Target, an MmcQ/YjbR family DNA-binding protein from a Flavobacteriales bacterium: MDAQTAREMALDMPGTAEKEHFGRPSYSVKKKIYMTLWLDDHRAVMKLTPDQQRALHEGHPEAFAAVPNKWGQHGWTNVFMGHCDERLFRYAMDLAWRNVAPKWILPTREAPPRVS

Starting antibody Fv, numbered sequentially along each chain: VH: EVQLLESGGGLVQPGGSLRLSCAASGFTFSDYDMSWVRQAPGKGLEWVSSILAIGIPTYYADSVKGRFTISRDNSKNTLYLQMNSLRAEDTAVYYCARSSKDYPGGPKGMAVWGQGTTVTVSS VL: QAVLTQPASLSASPGASASLTCTLRSGIDVGFSIIYWYQQKPGSPPQYLLRYYSDSSKQQGSGVPSRFSGSKDASANAGILLISGLQSEDEADYYCMISHKGGKVFGGGTKLTVL

This is the structural model for those sequences.
């Protein structure tokens, strides 16, 4: 998985806006960020629920880890793109997008196929 | 003063092994990403491997994946490169490099470099 | 196709400017890349010069003169290192570098000669 592909996937999600802060791209719906890209670390940070974070980490511990601190306790999750294939990345990103998207946007996209 | 000092280079036969070390001083070693970069005689720079400070993900160039292992010992302020199944094309000067750290999560790169240690793989 | 392409050599006169290019392979957007620049003199390790992502996200290396600057040419899909007021001590090899697919990739380097 690479950052150029991750950007393309995010921009394809309904209602997504891209912003940049100090070399760090962020992706949001209605000003709620669901993903940031940390280009030099080859990682993303996604807004998952604590249950989603736990399930993904247990299934793929090399690809998913809670960010340290309170943000990680609330579900913000490191995604190490060198250990995460496109299907798994798309699955996790769709969960993150659904966690912040307004309910009226959600019927415009089917849930991604399970990739475990 | 920030210093990186590589050691462990030498002459080795194809198929052999070497372990490189990089002794670090003058900074909080555990806060920084560390990298190995090599340069074959008369050639350009080639990134070999990196190990991140924020976690344990390690990354390798395709040319060395499966043969080389990067590691660090934060209690000894030392970076390592275990090189197995060495080939003639691994002959190079090997540099240890430390990231920059302007602010948390910012761009890092390879801001501080050691003097290098020479590895020669020859029959 | 190489990930990064640099011209092998460039010559310029003392006091002039040199513009060193680092062209990214098709499919890698320079606008979404942090471009790092390194200088290497014979017999010495490389030295960090600067990085450039945007005018709001750039950094000069410690002790690097302000006559070194970075930019991008989006139409050429290239990072640019500009050296103004060239001095004889600027004669060196120059490498660009980006993060790509979990690794770092260097360009082939440009030998700058100051005549």
């Amino acid at each position: 998985m690479d950052a150029q592909t991750a950007r393309e996937m995010a921009l394809d999600m309904p209602g997504t806006a891209e912003k940049e802060h100090f070399g760090r791209p962020s992706y949001s719906v209605k000003k709620k960020i669901y993903m940031t890209l940390w280009l030099d670390d080859h990682r993303a940070v996604m807004k998952l629920t604590p249950d989603q974070q736990r399930a993904l980490h247990e299934g793929h511990p090399e690809a998913f880890a809670a960010v340290p601190n309170k943000w990680g306790q609330h579900g913000w999750t490191n995604v190490f793109m060198g250990h995460c294939d496109e299907r798994l990345f798309r699955y996790a990103m769709d969960l993150a997008w659904r966690n912040v998207a307004p309910k009226w946007i959600l019927p415009t996209r089917e849930a991604p196929p399970r990739v475990s | 003063e920030v210093q990186l000092l590589e050691s462990g280079g030498g002459l080795v036969q194809p198929g052999g092994s070497l372990r490189l070390s990089c002794a670090a001083s003058g900074f909080t070693f555990s806060d920084y990403d560390m990298s190995w970069v090599r340069q074959a005689p008369g050639k350009g720079l080639e990134w070999v491997s990196s190990i991140l400070a924020i976690g344990i993900p390690t990354y390798y160039a395709d040319s060395v994946k499966g043969r080389f292992t990067i590691s660090r010992d934060n209690s000894k302020n030392t970076l390592y490169l275990q090189m197995n199944s060495l080939r003639a094309e691994d002959t190079a000067v090997y540099y240890c490099a430390r990231s920059s750290k302007d602010y948390p999560g910012g761009p890092k790169g390879m801001a501080v470099w050691g003097q290098g240690t020479t590895v020669t793989v020859s029959s | 196709q190489a990930v990064l392409t640099q011209p092998a050599s460039l010559s310029a006169s003392p006091g002039a400017s040199a513009s060193l290019t680092c062209t990214l392979r098709s499919g890698i957007d320079v606008g979404f890349s942090i471009i790092y620049w390194y200088q290497q003199k014979p017999g010495s390790p490389p030295q960090y010069l600067l990085r450039y992502y945007s005018d709001s996200s750039k950094q000069q290396g410690s002790g690097v003169p302000s006559r070194f600057s970075g930019s991008k040419d989006a139409s050429a899909n290239a990072g640019i290192l500009l050296i103004s007021g060239l001095q004889s001590e600027d004669e060196a090899d120059y490498y660009c570098m980006i993060s790509h697919k979990g690794g770092k990739v260097f360009g082939g380097g440009t030998k700058l000669t100051v005549l």

All structures and effects on binding described here were computed, not measured in a laboratory.

## Trial 1

The starting design, as first reference, received VH Pro104Ile and VL Tyr53Glu/Ser54Arg. VL Tyr53 had rested against target Glu20, which VL Ser54 grazed, while VH Pro104 had brushed target Arg24. All told, the variant was predicted to bind far more weakly and was dropped. No reliable pose emerged to show which mutation was responsible.

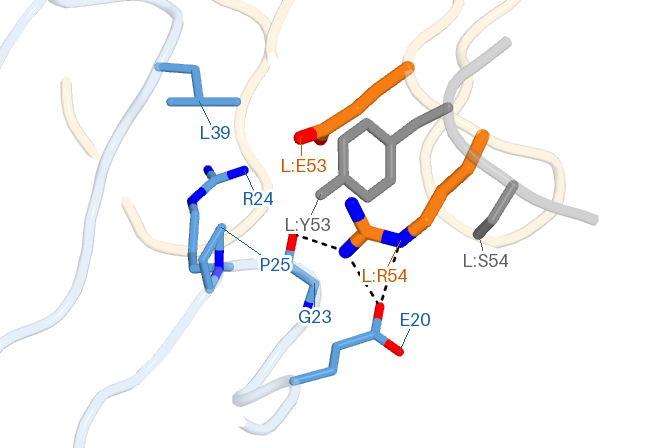
VL Tyr53Glu/Ser54Arg near target Glu20 and Arg24, with old side chains gray, new ones orange and target residues blue. These views use one predicted model apiece and draw its polar contacts as dashes; some don't hold up in repeat predictions, and the text doesn't count them.

## Trial 2

VH Asp33Asn removed a negative charge lying close to target Asp41. The prediction was an improvement, and the variant became the reference. The asparagine hydrogen-bonded to that aspartate, probably turning repulsion into attraction with little change in size. Elsewhere, VL Ser57 gained a hydrogen bond to target Glu20, and VL Gly102 lost one to target His42.

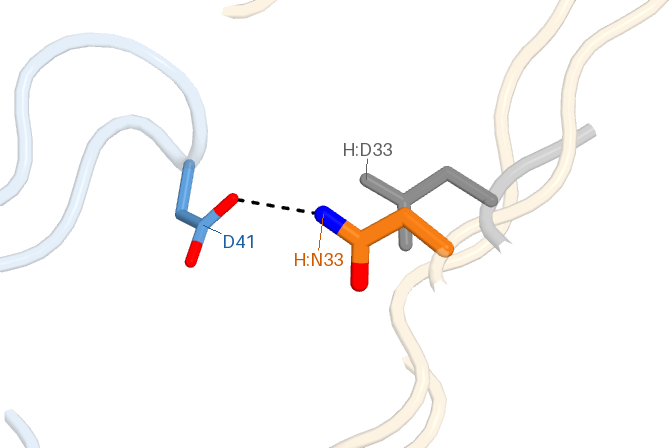
VH Asp33Asn beside target Asp41.

## Trial 3

VH Ile56Phe replaced a residue with no lasting target contact. With this mutation, recognition was expected to improve, and it was kept. The ring settled against target Phe80, apparently reaching a hydrophobic surface that the shorter isoleucine could not.

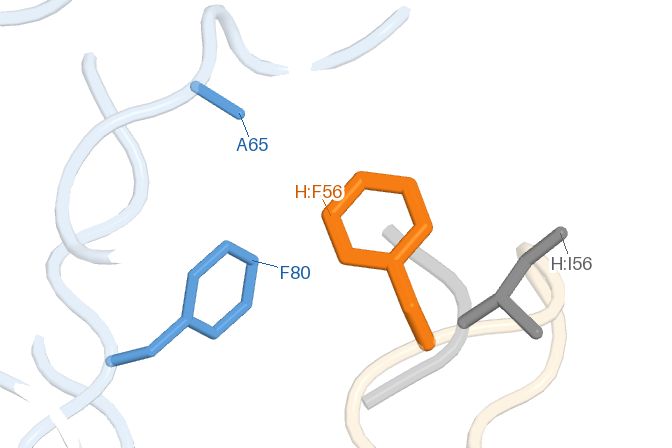
VH Ile56Phe with target Ala65 and Phe80.

## Trial 4

VH Asp102Glu/Gly105Tyr came with VL Ile34Val. Only the isoleucine had made steady contact, against target Leu39. The set seemed to hurt predicted binding and was discarded. VH Glu102 formed a salt bridge with target Arg43, but VH Tyr105 found no partner, VL Val34 scarcely reached target Leu39, and VH Tyr103 left target Phe22. Lost packing may have outweighed the new charge pair.

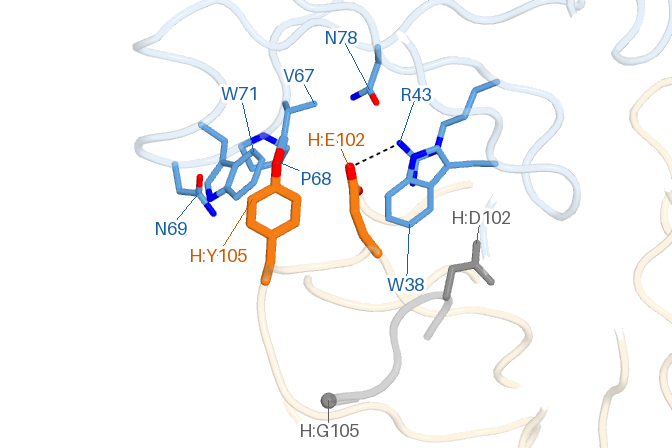
VH Asp102Glu/Gly105Tyr near target Trp38, Arg43 and Trp71, with the old binder overlaid on the new pose.

## Trial 5

VH Ala111Ile enlarged a side chain that had not engaged the target. Overall, modelled binding was about the same, and the reference stood. The isoleucine also made no steady contact. VH Tyr103 again left target Phe22, suggesting that this contact mattered little.

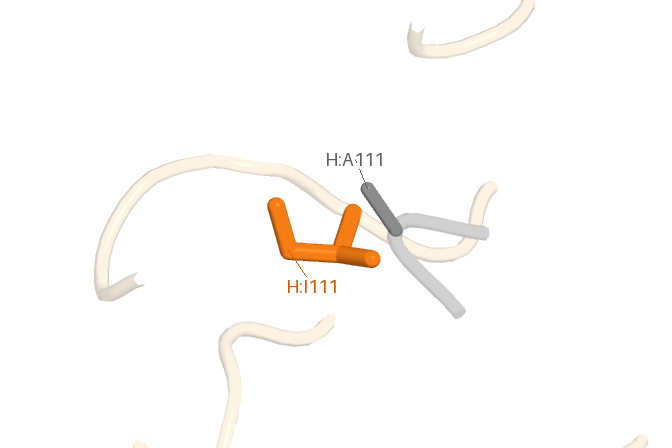
VH Ala111Ile, with no target residue close enough to draw.

## Trial 6

VL Ser57Ala removed the hydroxyl from a residue hydrogen-bonded to target Glu20 and the backbone of target Gly23. The computed result was a regression from the reference, so serine stayed. Alanine only skimmed both residues, and the missing hydrogen bonds were the likely cost. VH Tyr103 also lost target Phe22.

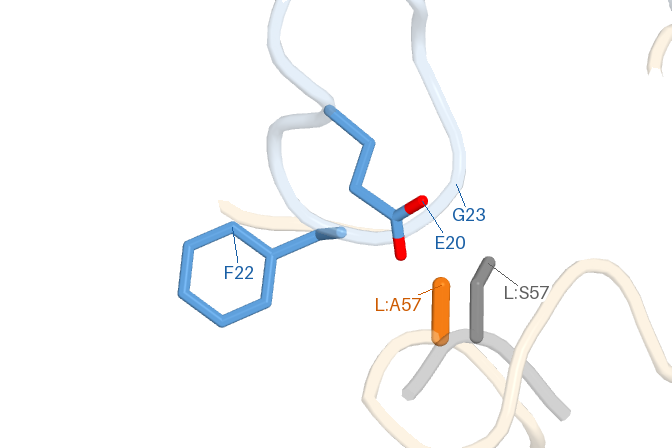
VL Ser57Ala with target Glu20, Phe22 and Gly23.

## Trial 7

VH Ser100Gly/Ala111Ile, at positions without steady contacts, joined VL Ser57Ala, which again removed the serine bonded to target Glu20 and Gly23. Recognition was predicted to deteriorate sharply, and none was kept. VL Ala57 lay against target Glu20, VH Asp102 gained a salt bridge to target Arg43, and VH Lys108 met target Trp38 and Asp40, while VH Tyr103 left target Phe22. These contacts did not explain why the loss exceeded that of VL Ser57Ala alone.

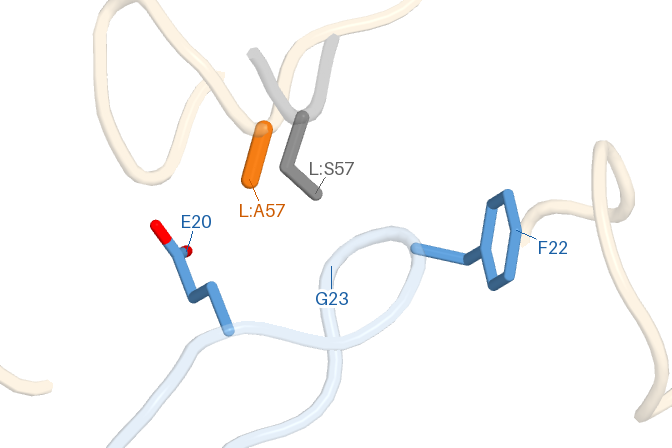
VL Ser57Ala beside target Glu20, Phe22 and Gly23.

## Trial 8

VL Ile34Asn/Tyr36His/Ser99Tyr replaced the isoleucine against target Leu39 and a tyrosine and serine hydrogen-bonded to target Asp40. The combination appeared to damage modelled binding severely and was set aside. It gave no dependable pose. Disturbing both a hydrophobic contact and the carboxylate's partners was a plausible cause, though the effects could not be separated.

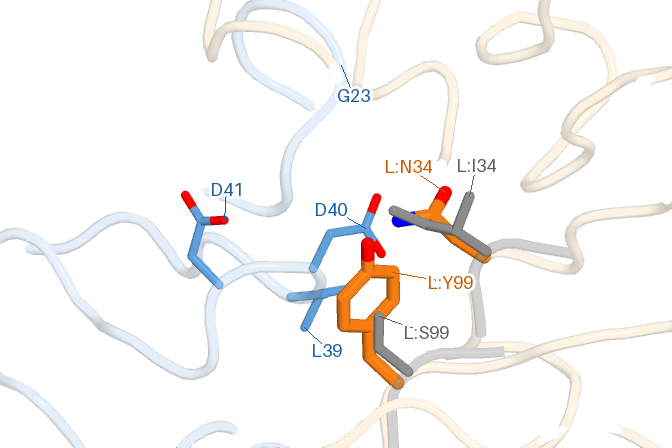
VL Ile34Asn/Ser99Tyr near target Leu39, Asp40 and Asp41.

## Trial 9

VH Tyr59Thr accompanied VL Phe32Val/Gly102Asn. The tyrosine had bonded to the backbone of target Asp41 and leaned on target His42, which the glycine grazed. The phenylalanine had nestled among target Ala3, Gln4, Arg7, Pro25, Leu37 and Leu39. In sum, the variant was expected to bind far more weakly, and it was dropped. Its placement was uncertain, but shrinking both aromatic residues probably sacrificed substantial packing.

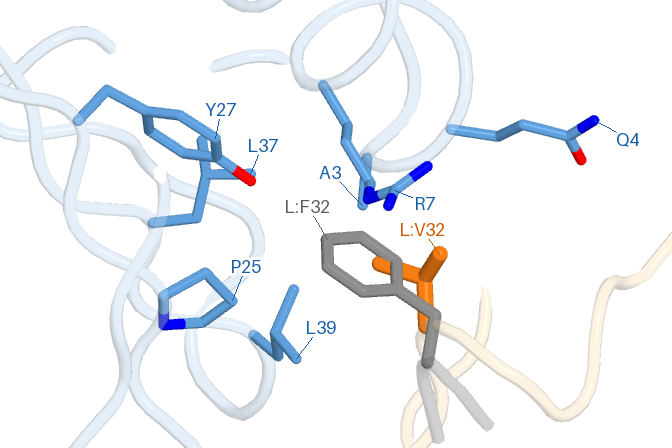
VL Phe32Val among target Ala3, Arg7, Pro25, Leu37 and Leu39.

## Trial 10

VL Phe32Glu changed only the ring in that same target pocket. The prediction was a large regression, leaving the reference unchanged. No convincing pose was found, presumably because a carboxylate is costly to bury among leucines and proline and cannot replace the ring's broad surface.

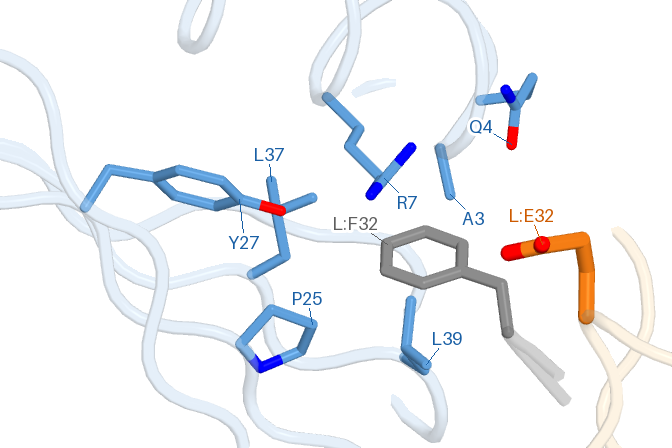
VL Phe32Glu among target Gln4, Arg7, Pro25, Leu37 and Leu39.

## Trial 11

VH Tyr103Asp/Lys108Pro/Met110Lys altered CDR-H3. The tyrosine had touched target Phe22, while the other residues had no steady contact in the reference. With these mutations, recognition was predicted to improve, and all were carried forward. None of the new residues held a steady contact, leaving the gain unexplained, although a change in loop shape or stiffness was possible.

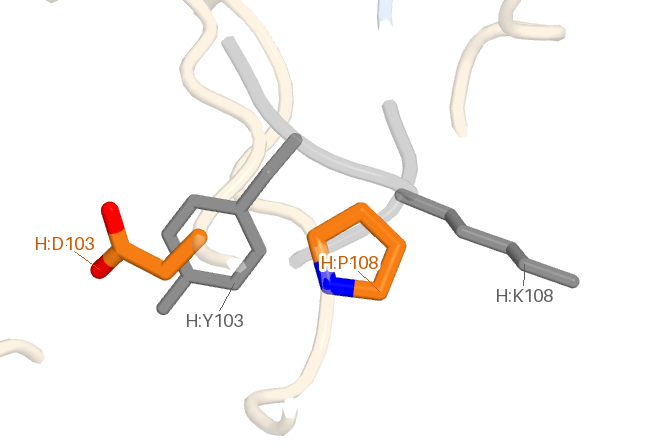
VH Tyr103Asp/Lys108Pro, with the old binder overlaid on the new pose and no target residue near enough to draw.

## Trial 12

VH Tyr59Leu and VL Tyr36Trp/Tyr53Arg replaced tyrosines that had contacted, respectively, target Asp41 and His42, Asp40, and Glu20 and Gly23. The set seemed to hurt computed binding greatly and was discarded. VL Trp36 preserved the contacts with target Asp40, and VL Arg53 formed a salt bridge with target Glu20 and touched target Pro25. VH Leu59, however, hardly reached its partners, and VL Ser57 lost contact with target Phe22. Losing the VH tyrosine's hydrogen bond and packing may have contributed, but that mutation was never tested alone.

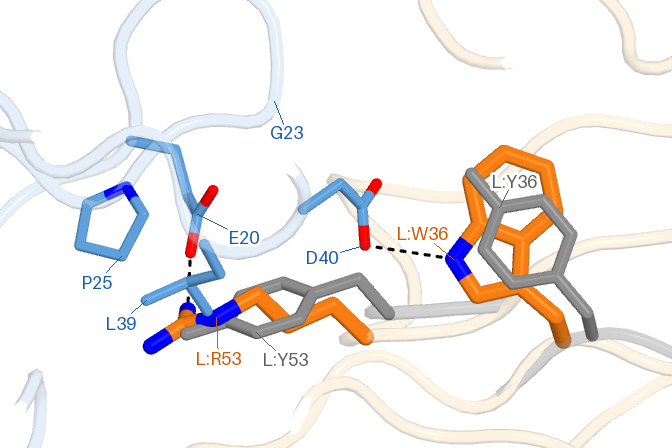
VL Tyr36Trp/Tyr53Arg with target Glu20, Pro25 and Asp40.

## Trial 13

VL Asp29Ser/Phe32Trp/Lys104Asn changed an aspartate grazing target Gln4, the pocket phenylalanine, and a lysine bonded to the backbone of target Asp40. All told, predicted binding was far weaker, and the reference stood. No trustworthy pose resulted. Tryptophan may have been too bulky for the pocket, or asparagine too short to reach the backbone.

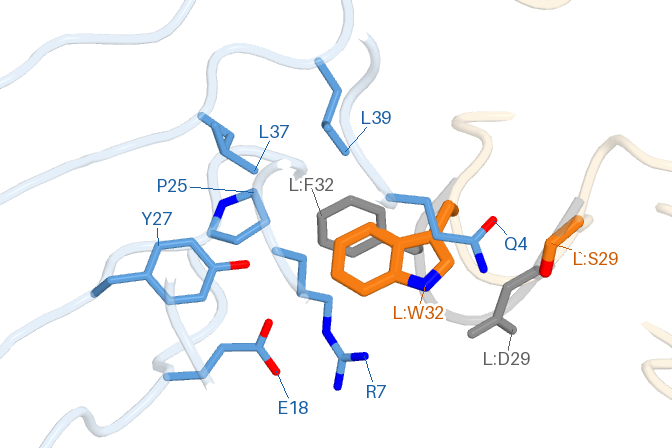
VL Asp29Ser/Phe32Trp near target Gln4, Arg7, Pro25 and Leu37.

## Trial 14

VH Ser100Gly/Ala111Ile returned, this time with VL Asp29Asn. Of the old residues, only the aspartate had even a marginal contact, with target Gln4. The computed result was an improvement on the reference, and the set was kept.

The new residues made no steady contacts, but the interface shifted. VH Ile54 reached target Pro68, VH Pro104 met target Trp71, and VL Tyr53 moved from target Gly23 to Pro25, while VL Ser57 released target Glu20 and Phe22. The benefit was probably indirect. Since the same VH pair had fared poorly in trial 7, the accompanying mutations or the altered CDR-H3 likely mattered.

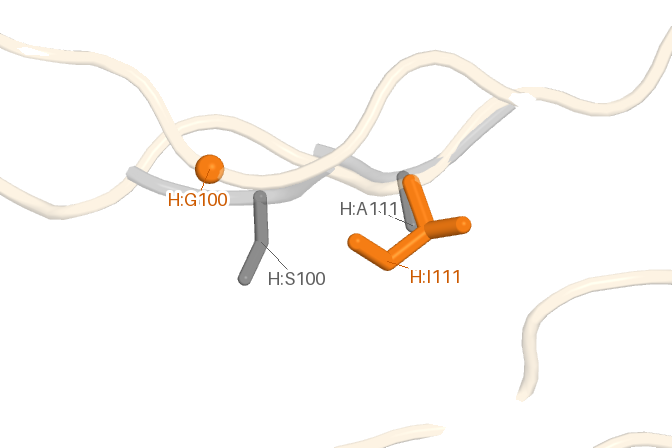
VH Ser100Gly/Ala111Ile, with the old binder overlaid on the new pose and no target residue within drawing range.

## What the predictions favored

The best design carried VH Asp33Asn/Ile56Phe/Ser100Gly/Tyr103Asp/Lys108Pro/Met110Lys/Ala111Ile and VL Asp29Asn. It had a confidently modelled interface and was predicted to bind far better than the start.

Final sequence: VH: EVQLLESGGGLVQPGGSLRLSCAASGFTFSDYNMSWVRQAPGKGLEWVSSILAIGFPTYYADSVKGRFTISRDNSKNTLYLQMNSLRAEDTAVYYCARSGKDDPGGPPGKIVWGQGTTVTVSS VL: QAVLTQPASLSASPGASASLTCTLRSGINVGFSIIYWYQQKPGSPPQYLLRYYSDSSKQQGSGVPSRFSGSKDASANAGILLISGLQSEDEADYYCMISHKGGKVFGGGTKLTVL

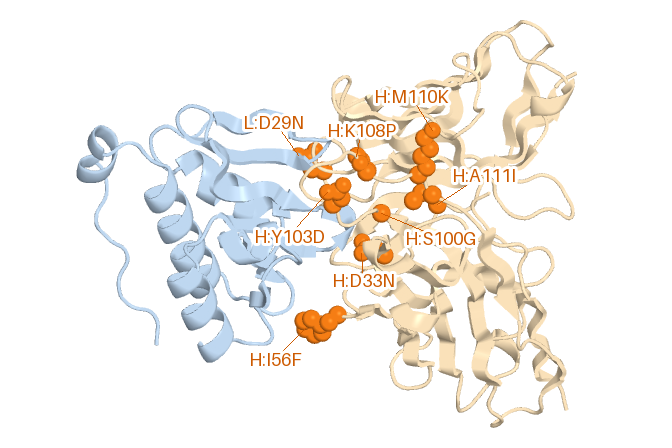
The final complex, with the target pale blue, the binder pale orange and side chains that differ from the start as orange spheres.

On VL, the predictions favored Phe32 in the largely hydrophobic pocket around target Pro25, Leu37 and Leu39, and Ser57, whose hydrogen bond to the target Gly23 backbone persisted. On VH, they favored neutral, hydrogen-bonding Asn33 beside target Asp41 and aromatic Phe56 against target Phe80. Single mutations supported each of these choices.

Combined mutations gave weaker grounds for keeping VL Ile34 against target Leu39, the hydrogen-bond donors VL Tyr36, Ser99 and Lys104 around target Asp40, and the tyrosines at VH 59 and VL 53. CDR-H3 accepted changes away from direct contact and ended with backbone hydrogen bonds to target Arg24 and a salt bridge from VH Asp102 to target Arg43.

The predictions argued against an acidic side chain in the pocket or beside target Asp41, against removing the VL Ser57 hydroxyl and, less certainly, against resizing VL Phe32 or giving up existing packing and hydrogen bonds for a new salt bridge.